# Nanobody mutations at the surface of a zinc-binding dehydrogenase

The target is a zinc-binding dehydrogenase from Amycolatopsis acidicola, possibly just one domain of the enzyme. The binding site is mostly helical and mixes hydrophobic side chains with polar and charged ones.

Target sequence: MRAGQKVGIIGLGGLGQMGTRIAVLQGASVFVAEKKEQIWPLAKELGADGVAGDIAAFAGEQLDVIIDFAGFGTTTAAAIETVRDFGTVVQVGMGRLSAELPTGTLVFKQVTLVGSRSGTVGNIAAVYDLFATGDLTAKISPITFEEIPDALERLRKGDVDGRFVAVYP

Starting nanobody (VHH, 113 residues): QVQLVESGGGLVQPGRSLRLSCAASGYTGNILWAAWYRQAPGKQRELVASIFFDGLTIYADSVKGRFTISRDNGKNTVYLQMNSLKPEDTAVYYCNVNGTDYWGQGTQVTVSS

Structure prediction before any mutation:
């Protein structure tokens, strides 16, 4: 993930909420798909740029990365159909353990489909690393998850030489 | 393995307060995200409040201004201060920490005259 990227997030469970907040703080444009409309205001409070019931609503945005935290198979298939050509779909959720995928679309759009584990502190670090994929790794000061709030506070106050960019390797 | 233990529930009259605690064990790092959910009989579990690594707190509309989520990373503990309780707050309350798949037994909150 890098500043200026367009990111789709499917599902607003705990990992989806963290993924959305991290992407926003890293300067991405974030579009959330969540079926439960009663929690759509949560996407706005996290700083998302849009919310809808299905990721397909954002097909016109040319999403660079879609992260599927729900994992119902239909969500994975919709992500492949929706992501931009040459885009990346990250499968995190395991709502279903198998699914039919649009393999023709996968091939013709040259989509990268990659799996990531969920449900642990290591999974939070893996979500962070996925946001850093393709990022400017050589130019960004490394910080830990424990340091992220402090680093953001220092940047807000102007304490840091230059600016922290919320996009890391 | 991660274990979550909720406590602090009880039977109270409308308008009173309760403070829920969630003890998390099996973690070696900080609490980066925590949330309280609640589930009334016959209803789906709903998000009540969440707290993020950067200090952001988010609340369901039905509890804004009445409930406060907080954490103590030194004790691996998450809290929910519940003020001005209403009968519609009656539910089993569950916490979750760092998006784990593990859930505790919850703590019952009953608000009744």
């Amino acid at each position: 993930m890098r500043a200026g990227q367009k990111v789709g997030i499917i599902g607003l469970g705990g990992l989806g909420q963290m993924g959305t907040r991290i992407a926003v703080l890293q300067g991405a444009s974030v579009f959330v798909a969540e079926k439960k409309e009663q929690i759509w205001p949560l996407a706005k409070e996290l700083g998302a740029d849009g919310v809808a019931g299905d990721i397909a609503a954002f097909a016109g945005e040319q999403l660079d990365v879609i992260i599927d935290f729900a994992g119902f198979g239909t969500t994975t298939a919709a992500a492949i159909e929706t992501v931009r050509d040459f885009g990346t779909v990250v499968q995190v959720g395991m709502g279903r353990l198998s699914a039919e995928l649009p393999t023709g679309t996968l091939v013709f759009k040259q989509v990268t489909l990659v799996g990531s584990r969920s449900g642990t502190v290591g999974n939070i670090a893996a979500v962070y690393d996925l946001f850093a994929t393709g990022d400017l790794t050589a130019k960004i000061s490394p910080i830990t998850f424990e340091e992220i709030p402090d680093a953001l506070e220092r940047l807000r106050k102007g304490d840091v030489d230059g600016r922290f960019v919320a996009v890391y390797p | 393995q991660v274990q979550l233990v909720e406590s602090g529930g009880g039977l109270v009259q409308p308008g009173r307060s309760l403070r829920l605690s969630c003890a998390a064990s099996g973690y070696t790092g900080n609490i980066l995200w925590a949330a309280w959910y609640r589930q009334a009989p016959g209803k789906q579990r709903e998000l009540v409040a969440s707290i993020f690594f950067d200090g952001l707190t988010i609340y369901a509309d039905s509890v804004k201004g009445r409930f406060t989520i907080s954490r103590d990373n030194g004790k691996n503990t998450v809290y929910l201060q519940m003020n001005s309780l209403k009968p519609e707050d009656t539910a089993v309350y569950y916490c979750n920490v760092n998006g784990t798949d593990y859930w505790g037994q919850g703590t019952q909150v009953t608000v009744s005259s």

None of these nanobodies has been made or assayed, so all structures and binding effects are predictions. Residues are numbered sequentially along each chain, not by an antibody scheme.

Initially, the nanobody's CDR2 loop covers target Gln17, Arg21 and nearby hydrophobic residues, CDR1 reaches target Gly14, Gln17, Met18, Val121 and Ile124, and CDR3 touches target Ile124. Each mutant is built from and compared with the template, meaning the best design so far.

## 1. Position 53

Changing phenylalanine 53 to leucine in CDR2 is expected to hurt binding. The ring lies against target Ile22 and Leu25, and the mutant cannot be placed reliably. Leucine is also hydrophobic, but may be too small to cover this patch. The template is kept.

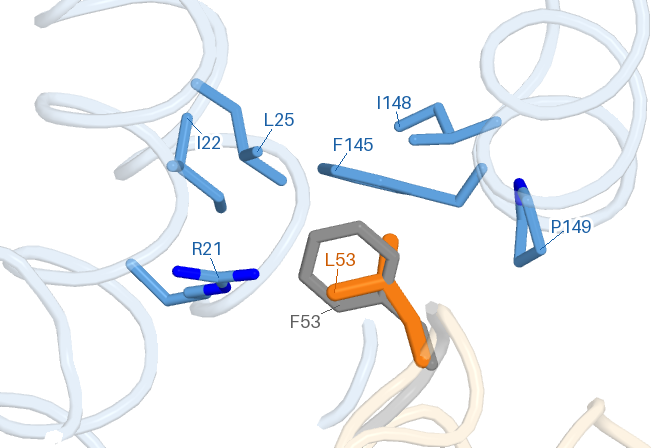
Phenylalanine 53 to leucine, overlaid near target Arg21, Ile22 and Leu25, with the old side chain gray, the new one orange and target residues blue. Here and below, any dashes link polar atoms that lie close in one sampled model; the text follows the consensus of the predictions, so the two can differ.

## 2. Positions 32 and 52

With leucine 32 to tryptophan and phenylalanine 52 to glycine, predicted affinity falls sharply. In the template, Leu32 of CDR1 meets target Ile124, while Phe52 of CDR2 rests on target Gln17, Arg21 and Leu46. No dependable complex emerges. Glycine could leave a cavity and tryptophan could crowd its neighbors; both are discarded.

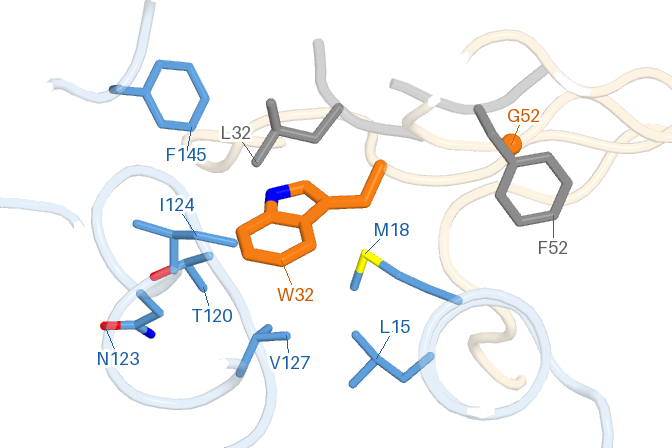
Leucine 32 to tryptophan and phenylalanine 52 to glycine, with target Met18, Ile124 and Val127.

## 3. Positions 32 and 54

For leucine 32 to threonine with aspartate 54 to glycine, the predicted effect is strongly negative. Asp54 in CDR2 forms a salt bridge with target Arg21 and touches target Leu25. Glycine can do little of this, and threonine offers target Ile124 less hydrophobic surface. Either loss might explain the mutant's uncertain placement, and the template stands.

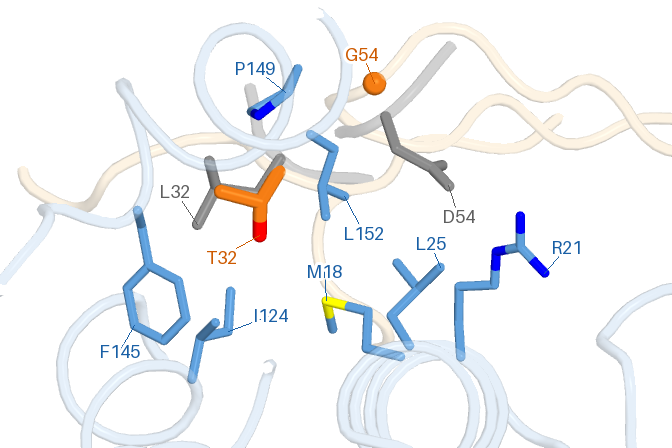
Leucine 32 to threonine and aspartate 54 to glycine, overlaid beside target Arg21, Leu25 and Ile124.

## 4. Positions 52 and 98

Combining phenylalanine 52 to leucine with asparagine 98 to aspartate is expected to help greatly. Leu52 keeps the ring's contacts with target Gln17, Arg21 and Leu46. In CDR3, Asn98 lies against target Ile124, whereas Asp98 only grazes target Leu15 and Met18.

The nanobody shifts, bringing its Phe53 onto target Arg21 and its Leu56 onto target Leu46. The smaller leucine may let CDR2 settle closer, although the two mutations are not separated here. This mutant becomes the template.

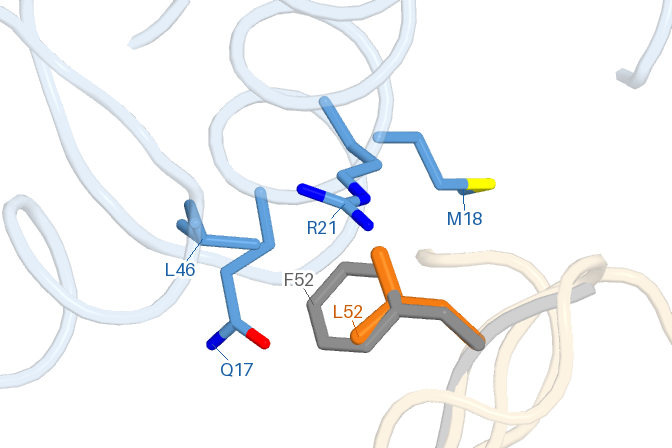
Phenylalanine 52 to leucine, overlaid among target Gln17, Met18, Arg21 and Leu46.

## 5. Positions 52 and 58

Predicted affinity drops steeply when leucine 52 to phenylalanine accompanies isoleucine 58 to asparagine. Ile58 in CDR2 contacts target Leu42, Glu45 and Leu46, a largely nonpolar surface that probably suits an amide poorly. The restored ring may add to the cost. The mutant's binding position is unresolved, and it is dropped.

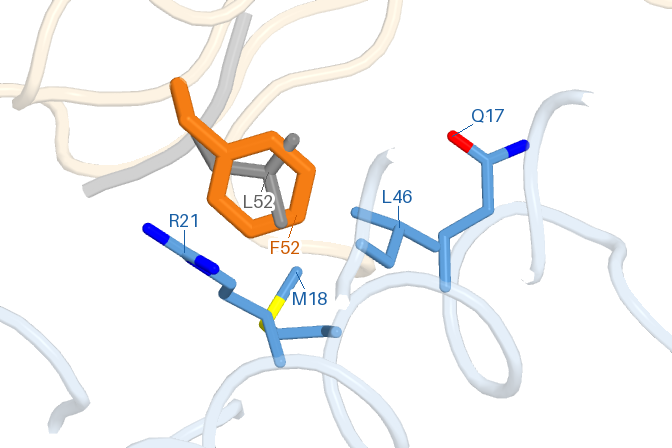
Leucine 52 to phenylalanine, with target Gln17, Met18, Arg21 and Leu46.

## 6. Positions 52 and 58

Leucine 52 to asparagine plus isoleucine 58 to alanine is expected to hurt badly. Both original side chains touch target Leu46. Making one polar and shortening the other plausibly strips away this hydrophobic packing, and no clear binding mode remains. Neither change is kept.

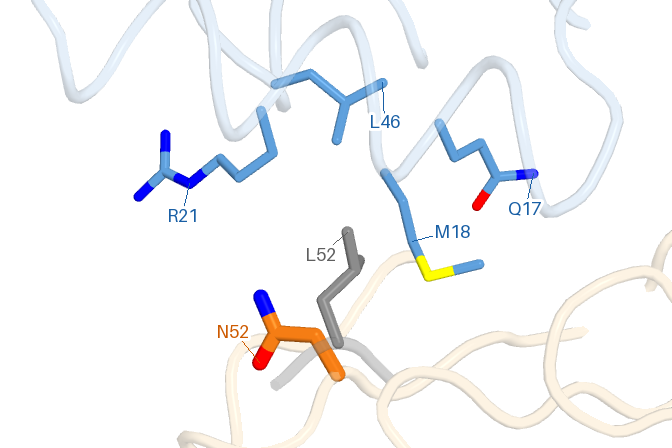
Leucine 52 to asparagine, overlaid next to target Gln17, Arg21 and Leu46.

## 7. Positions 33 and 59

The predicted effect of tryptophan 33 to threonine with tyrosine 59 to isoleucine is large and negative. Trp33 in CDR1 covers target Gly14, Gln17 and Met18 and hydrogen-bonds to that glutamine. Tyr59 in CDR2 merely brushes target Leu42 and Glu45, so losing the broad indole ring is the likelier reason the mutant cannot be positioned with confidence. The template is unchanged.

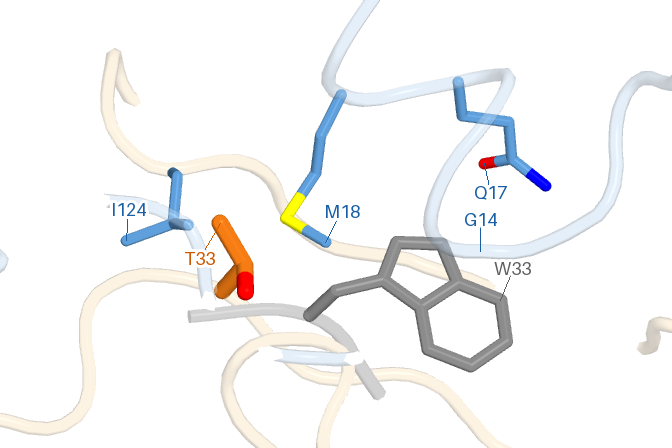
Tryptophan 33 to threonine, with target Gly14, Gln17 and Met18.

## 8. Positions 30 and 52

With asparagine 30 to serine and leucine 52 to phenylalanine, predicted affinity falls a long way. Asn30 in CDR1 only skims target Arg156 and Gly158, and serine makes no lasting contact. Phe52 still meets target Gln17, Arg21 and Leu46, but the nanobody moves and its Leu56 leaves target Leu46.

This undoes a contact gained in mutant 4, suggesting that leucine fits position 52 better, though the serine may contribute. The template retains Asn30 and Leu52.

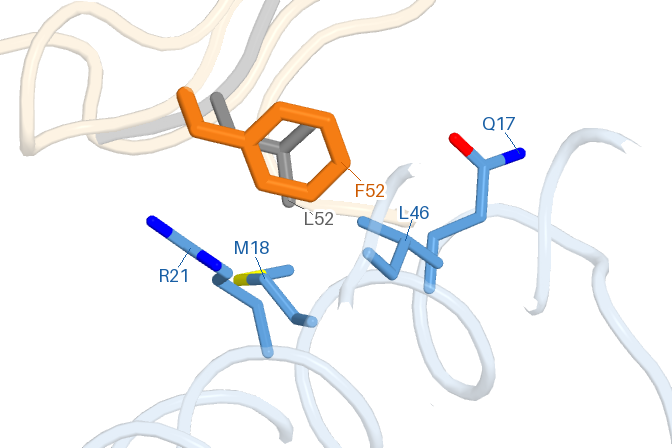
Leucine 52 to phenylalanine, beside target Gln17, Arg21 and Leu46.

## 9. Positions 52 and 56

Pairing leucine 52 to isoleucine with leucine 56 to glutamate is expected to hurt severely. Both CDR2 leucines lie against target Arg21 and Leu46, and the mutant has no trustworthy orientation. Isoleucine branches nearer the backbone and may fit poorly, while glutamate brings charge to a hydrophobic contact near the target's own Glu45. Both leucines stay.

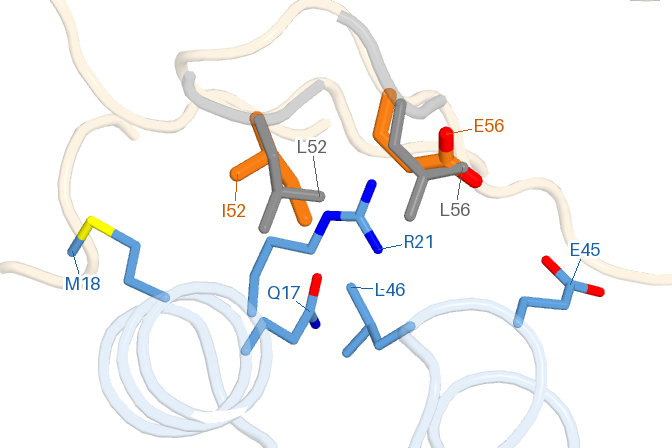
Leucine 52 to isoleucine and leucine 56 to glutamate, with target Arg21, Glu45 and Leu46.

## 10. Positions 29 and 99

Predicted affinity rises with glycine 29 to phenylalanine and glycine 99 to aspartate. Gly29 in CDR1 hardly reaches target Arg156 and Lys157; in the shifted complex, Phe29 rests on target Val121.

In CDR3, Gly99 just grazes target Gly14, whereas Asp99 sits against target Gly14 and Leu15 and hydrogen-bonds to their backbone. These residues begin a helix, where exposed backbone NH groups often welcome a carboxylate. Either mutation could supply the gain, and both enter the template.

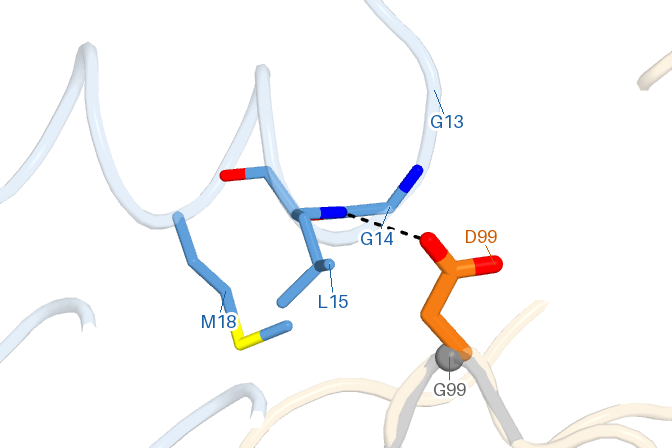
Glycine 99 to aspartate, overlaid by target Gly13, Gly14, Leu15 and Met18.

## 11. Positions 32 and 58

Leucine 32 to phenylalanine with isoleucine 58 to valine leaves predicted affinity about level. Leu32 now touches target Ile124 and Tyr128, and Phe32 keeps only the tyrosine as the nanobody shifts. Val58 preserves isoleucine's contacts with target Leu42 and Leu46. These hydrophobic exchanges appear tolerable, but are not adopted.

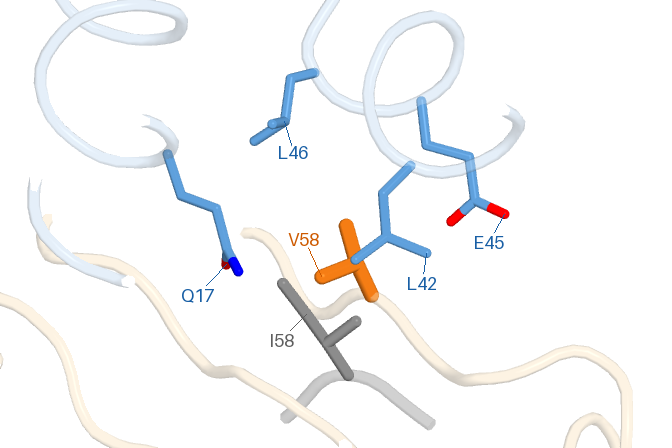
Isoleucine 58 to valine, with target Leu42, Glu45 and Leu46.

## 12. Positions 27 and 29

For tyrosine 27 to arginine and phenylalanine 29 to asparagine, the predicted effect is roughly neutral. In the template's CDR1, Phe29 lies on target Val121 and Tyr27 brushes it; neither replacement holds a contact. The nanobody moves, its Leu32 taking over target Val121 while its Tyr102 leaves target Thr120. Phe29 thus seems dispensable, pointing toward Asp99 as the main gain in mutant 10. The template stands.

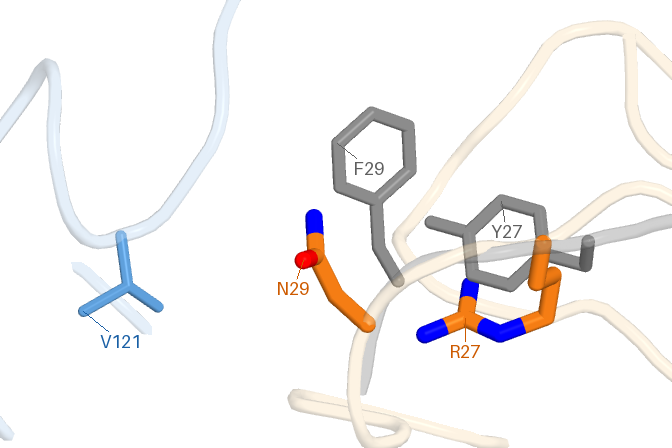
Tyrosine 27 to arginine and phenylalanine 29 to asparagine, with target Val121.

## 13. Position 58

On its own, isoleucine 58 to leucine is expected to help. Isoleucine contacts target Leu42 and Leu46, whereas leucine contacts target Glu45 and Leu46. The side chains are equal in size, so the gain presumably comes from shape: branching farther from the backbone may fit this helix face better. Leu58 joins the template.

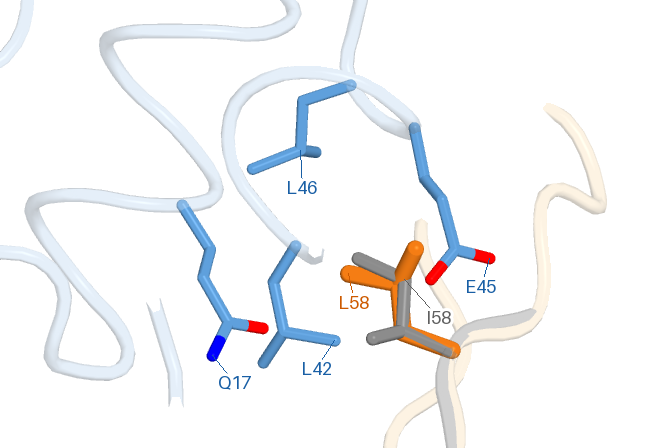
Isoleucine 58 to leucine, overlaid near target Leu42, Glu45 and Leu46.

## 14. Positions 29 and 98

Predicted affinity is essentially unchanged by phenylalanine 29 to serine with aspartate 98 to asparagine. Phe29 and Asp98 both touch target Ile124 in the current template. Ser29 loses that contact, Asn98 keeps it, and the nanobody's Leu32 gains it. The charge at position 98 appears unnecessary here, consistent with Leu52 driving the gain in mutant 4. The template is kept.

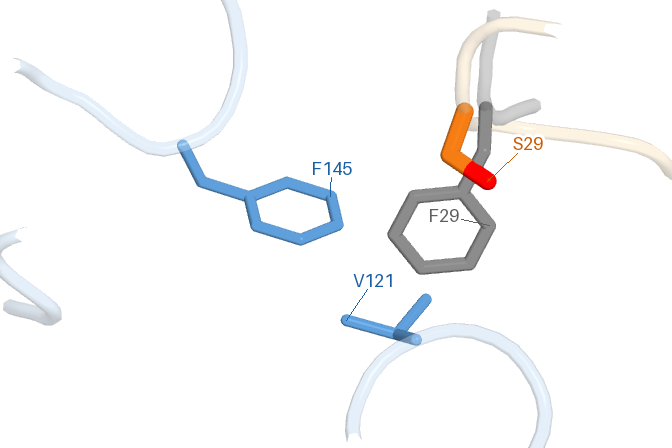
Phenylalanine 29 to serine, overlaid with target Val121 and Phe145.

## 15. Positions 50 and 52

Serine 50 to arginine together with leucine 52 to tyrosine has a strongly negative predicted effect. Ser50 in CDR2 hydrogen-bonds to target Gln17, which the nanobody's Leu52 also touches. Two bulkier side chains probably overfill this space, and the new arginine may be repelled by target Arg21. No convincing complex results, and the mutant is set aside.

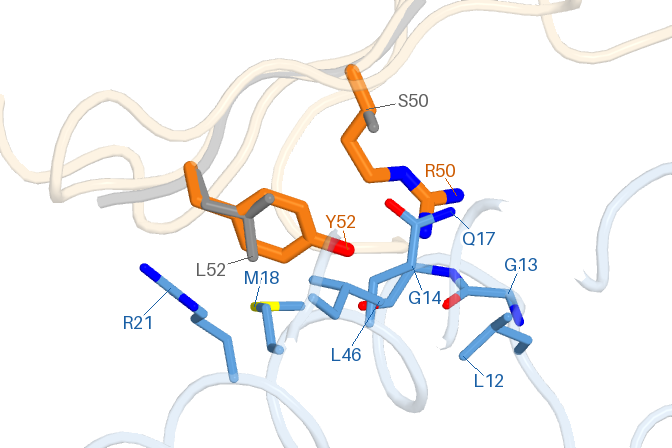
Serine 50 to arginine and leucine 52 to tyrosine, overlaid around target Gln17, Met18, Arg21 and Leu46.

## 16. Positions 29 and 54

Phenylalanine 29 to tyrosine with aspartate 54 to tryptophan is expected to hurt considerably. Phe29 contacts target Ile124, while Asp54 contacts target Leu25 and pairs with target Arg21. The mutant's placement is uncertain. Because position 29 tolerates other changes, replacing the salt bridge with a bulky neutral ring is the likelier cause. The template remains.

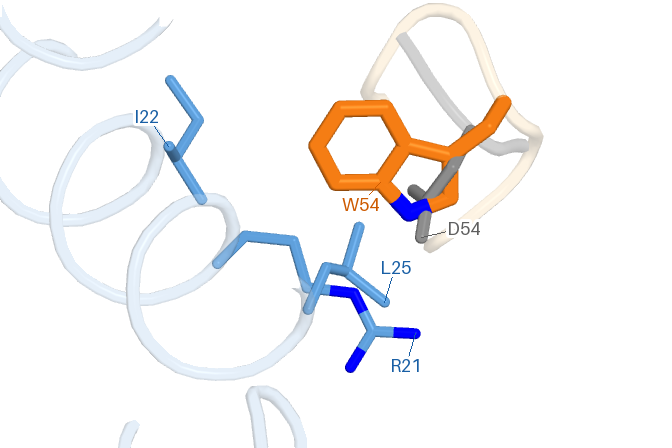
Aspartate 54 to tryptophan, overlaid by target Arg21, Ile22 and Leu25.

## What the predictions favor

The best design is mutant 13, which carries Phe29, Leu52, Leu58, Asp98 and Asp99. Its predicted affinity is far above that of the starting nanobody, and its interface is modelled with confidence.

Final sequence: QVQLVESGGGLVQPGRSLRLSCAASGYTFNILWAAWYRQAPGKQRELVASILFDGLTLYADSVKGRFTISRDNGKNTVYLQMNSLKPEDTAVYYCNVDDTDYWGQGTQVTVSS

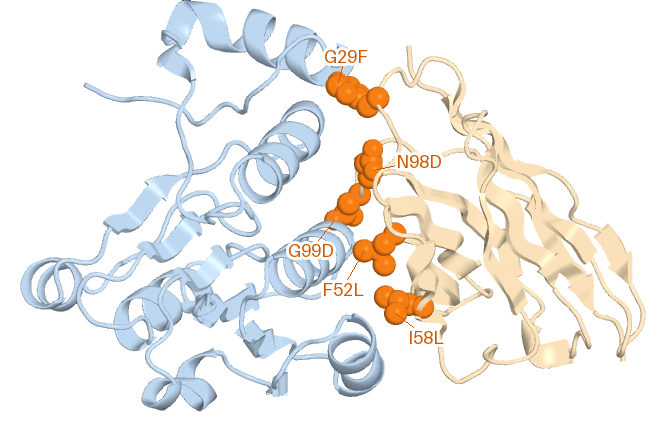
The final complex, with the target pale blue, the nanobody pale orange and side chains that differ from the start as orange spheres.

The predictions favor a closely fitted, hydrophobic CDR2: leucines at 52 and 56 against target Arg21 and Leu46, leucine at 58 against target Glu45 and Leu46, and phenylalanine at 53 over target Arg21, Ile22 and Leu25. Only the preferences at 53 and 58 rest on single mutations; the others are inferred from pairs.

Polar contacts surround this core. The nanobody's Trp33 covers target Gly14 and Met18 and, like its Ser50, hydrogen-bonds to target Gln17. Its Asp54 pairs with target Arg21, and its Asp99 engages the backbone of target Gly14 and Leu15. Framework Lys64, never varied, forms a salt bridge with target Glu45. Nanobody positions 27, 29 and 98 appear more permissive.

The models argue against shrinking the nanobody's rings at 33 or 53, removing its acid at 54, enlarging its serine at 50, placing polar or very small residues in the leucine cluster, or departing from leucine at 52.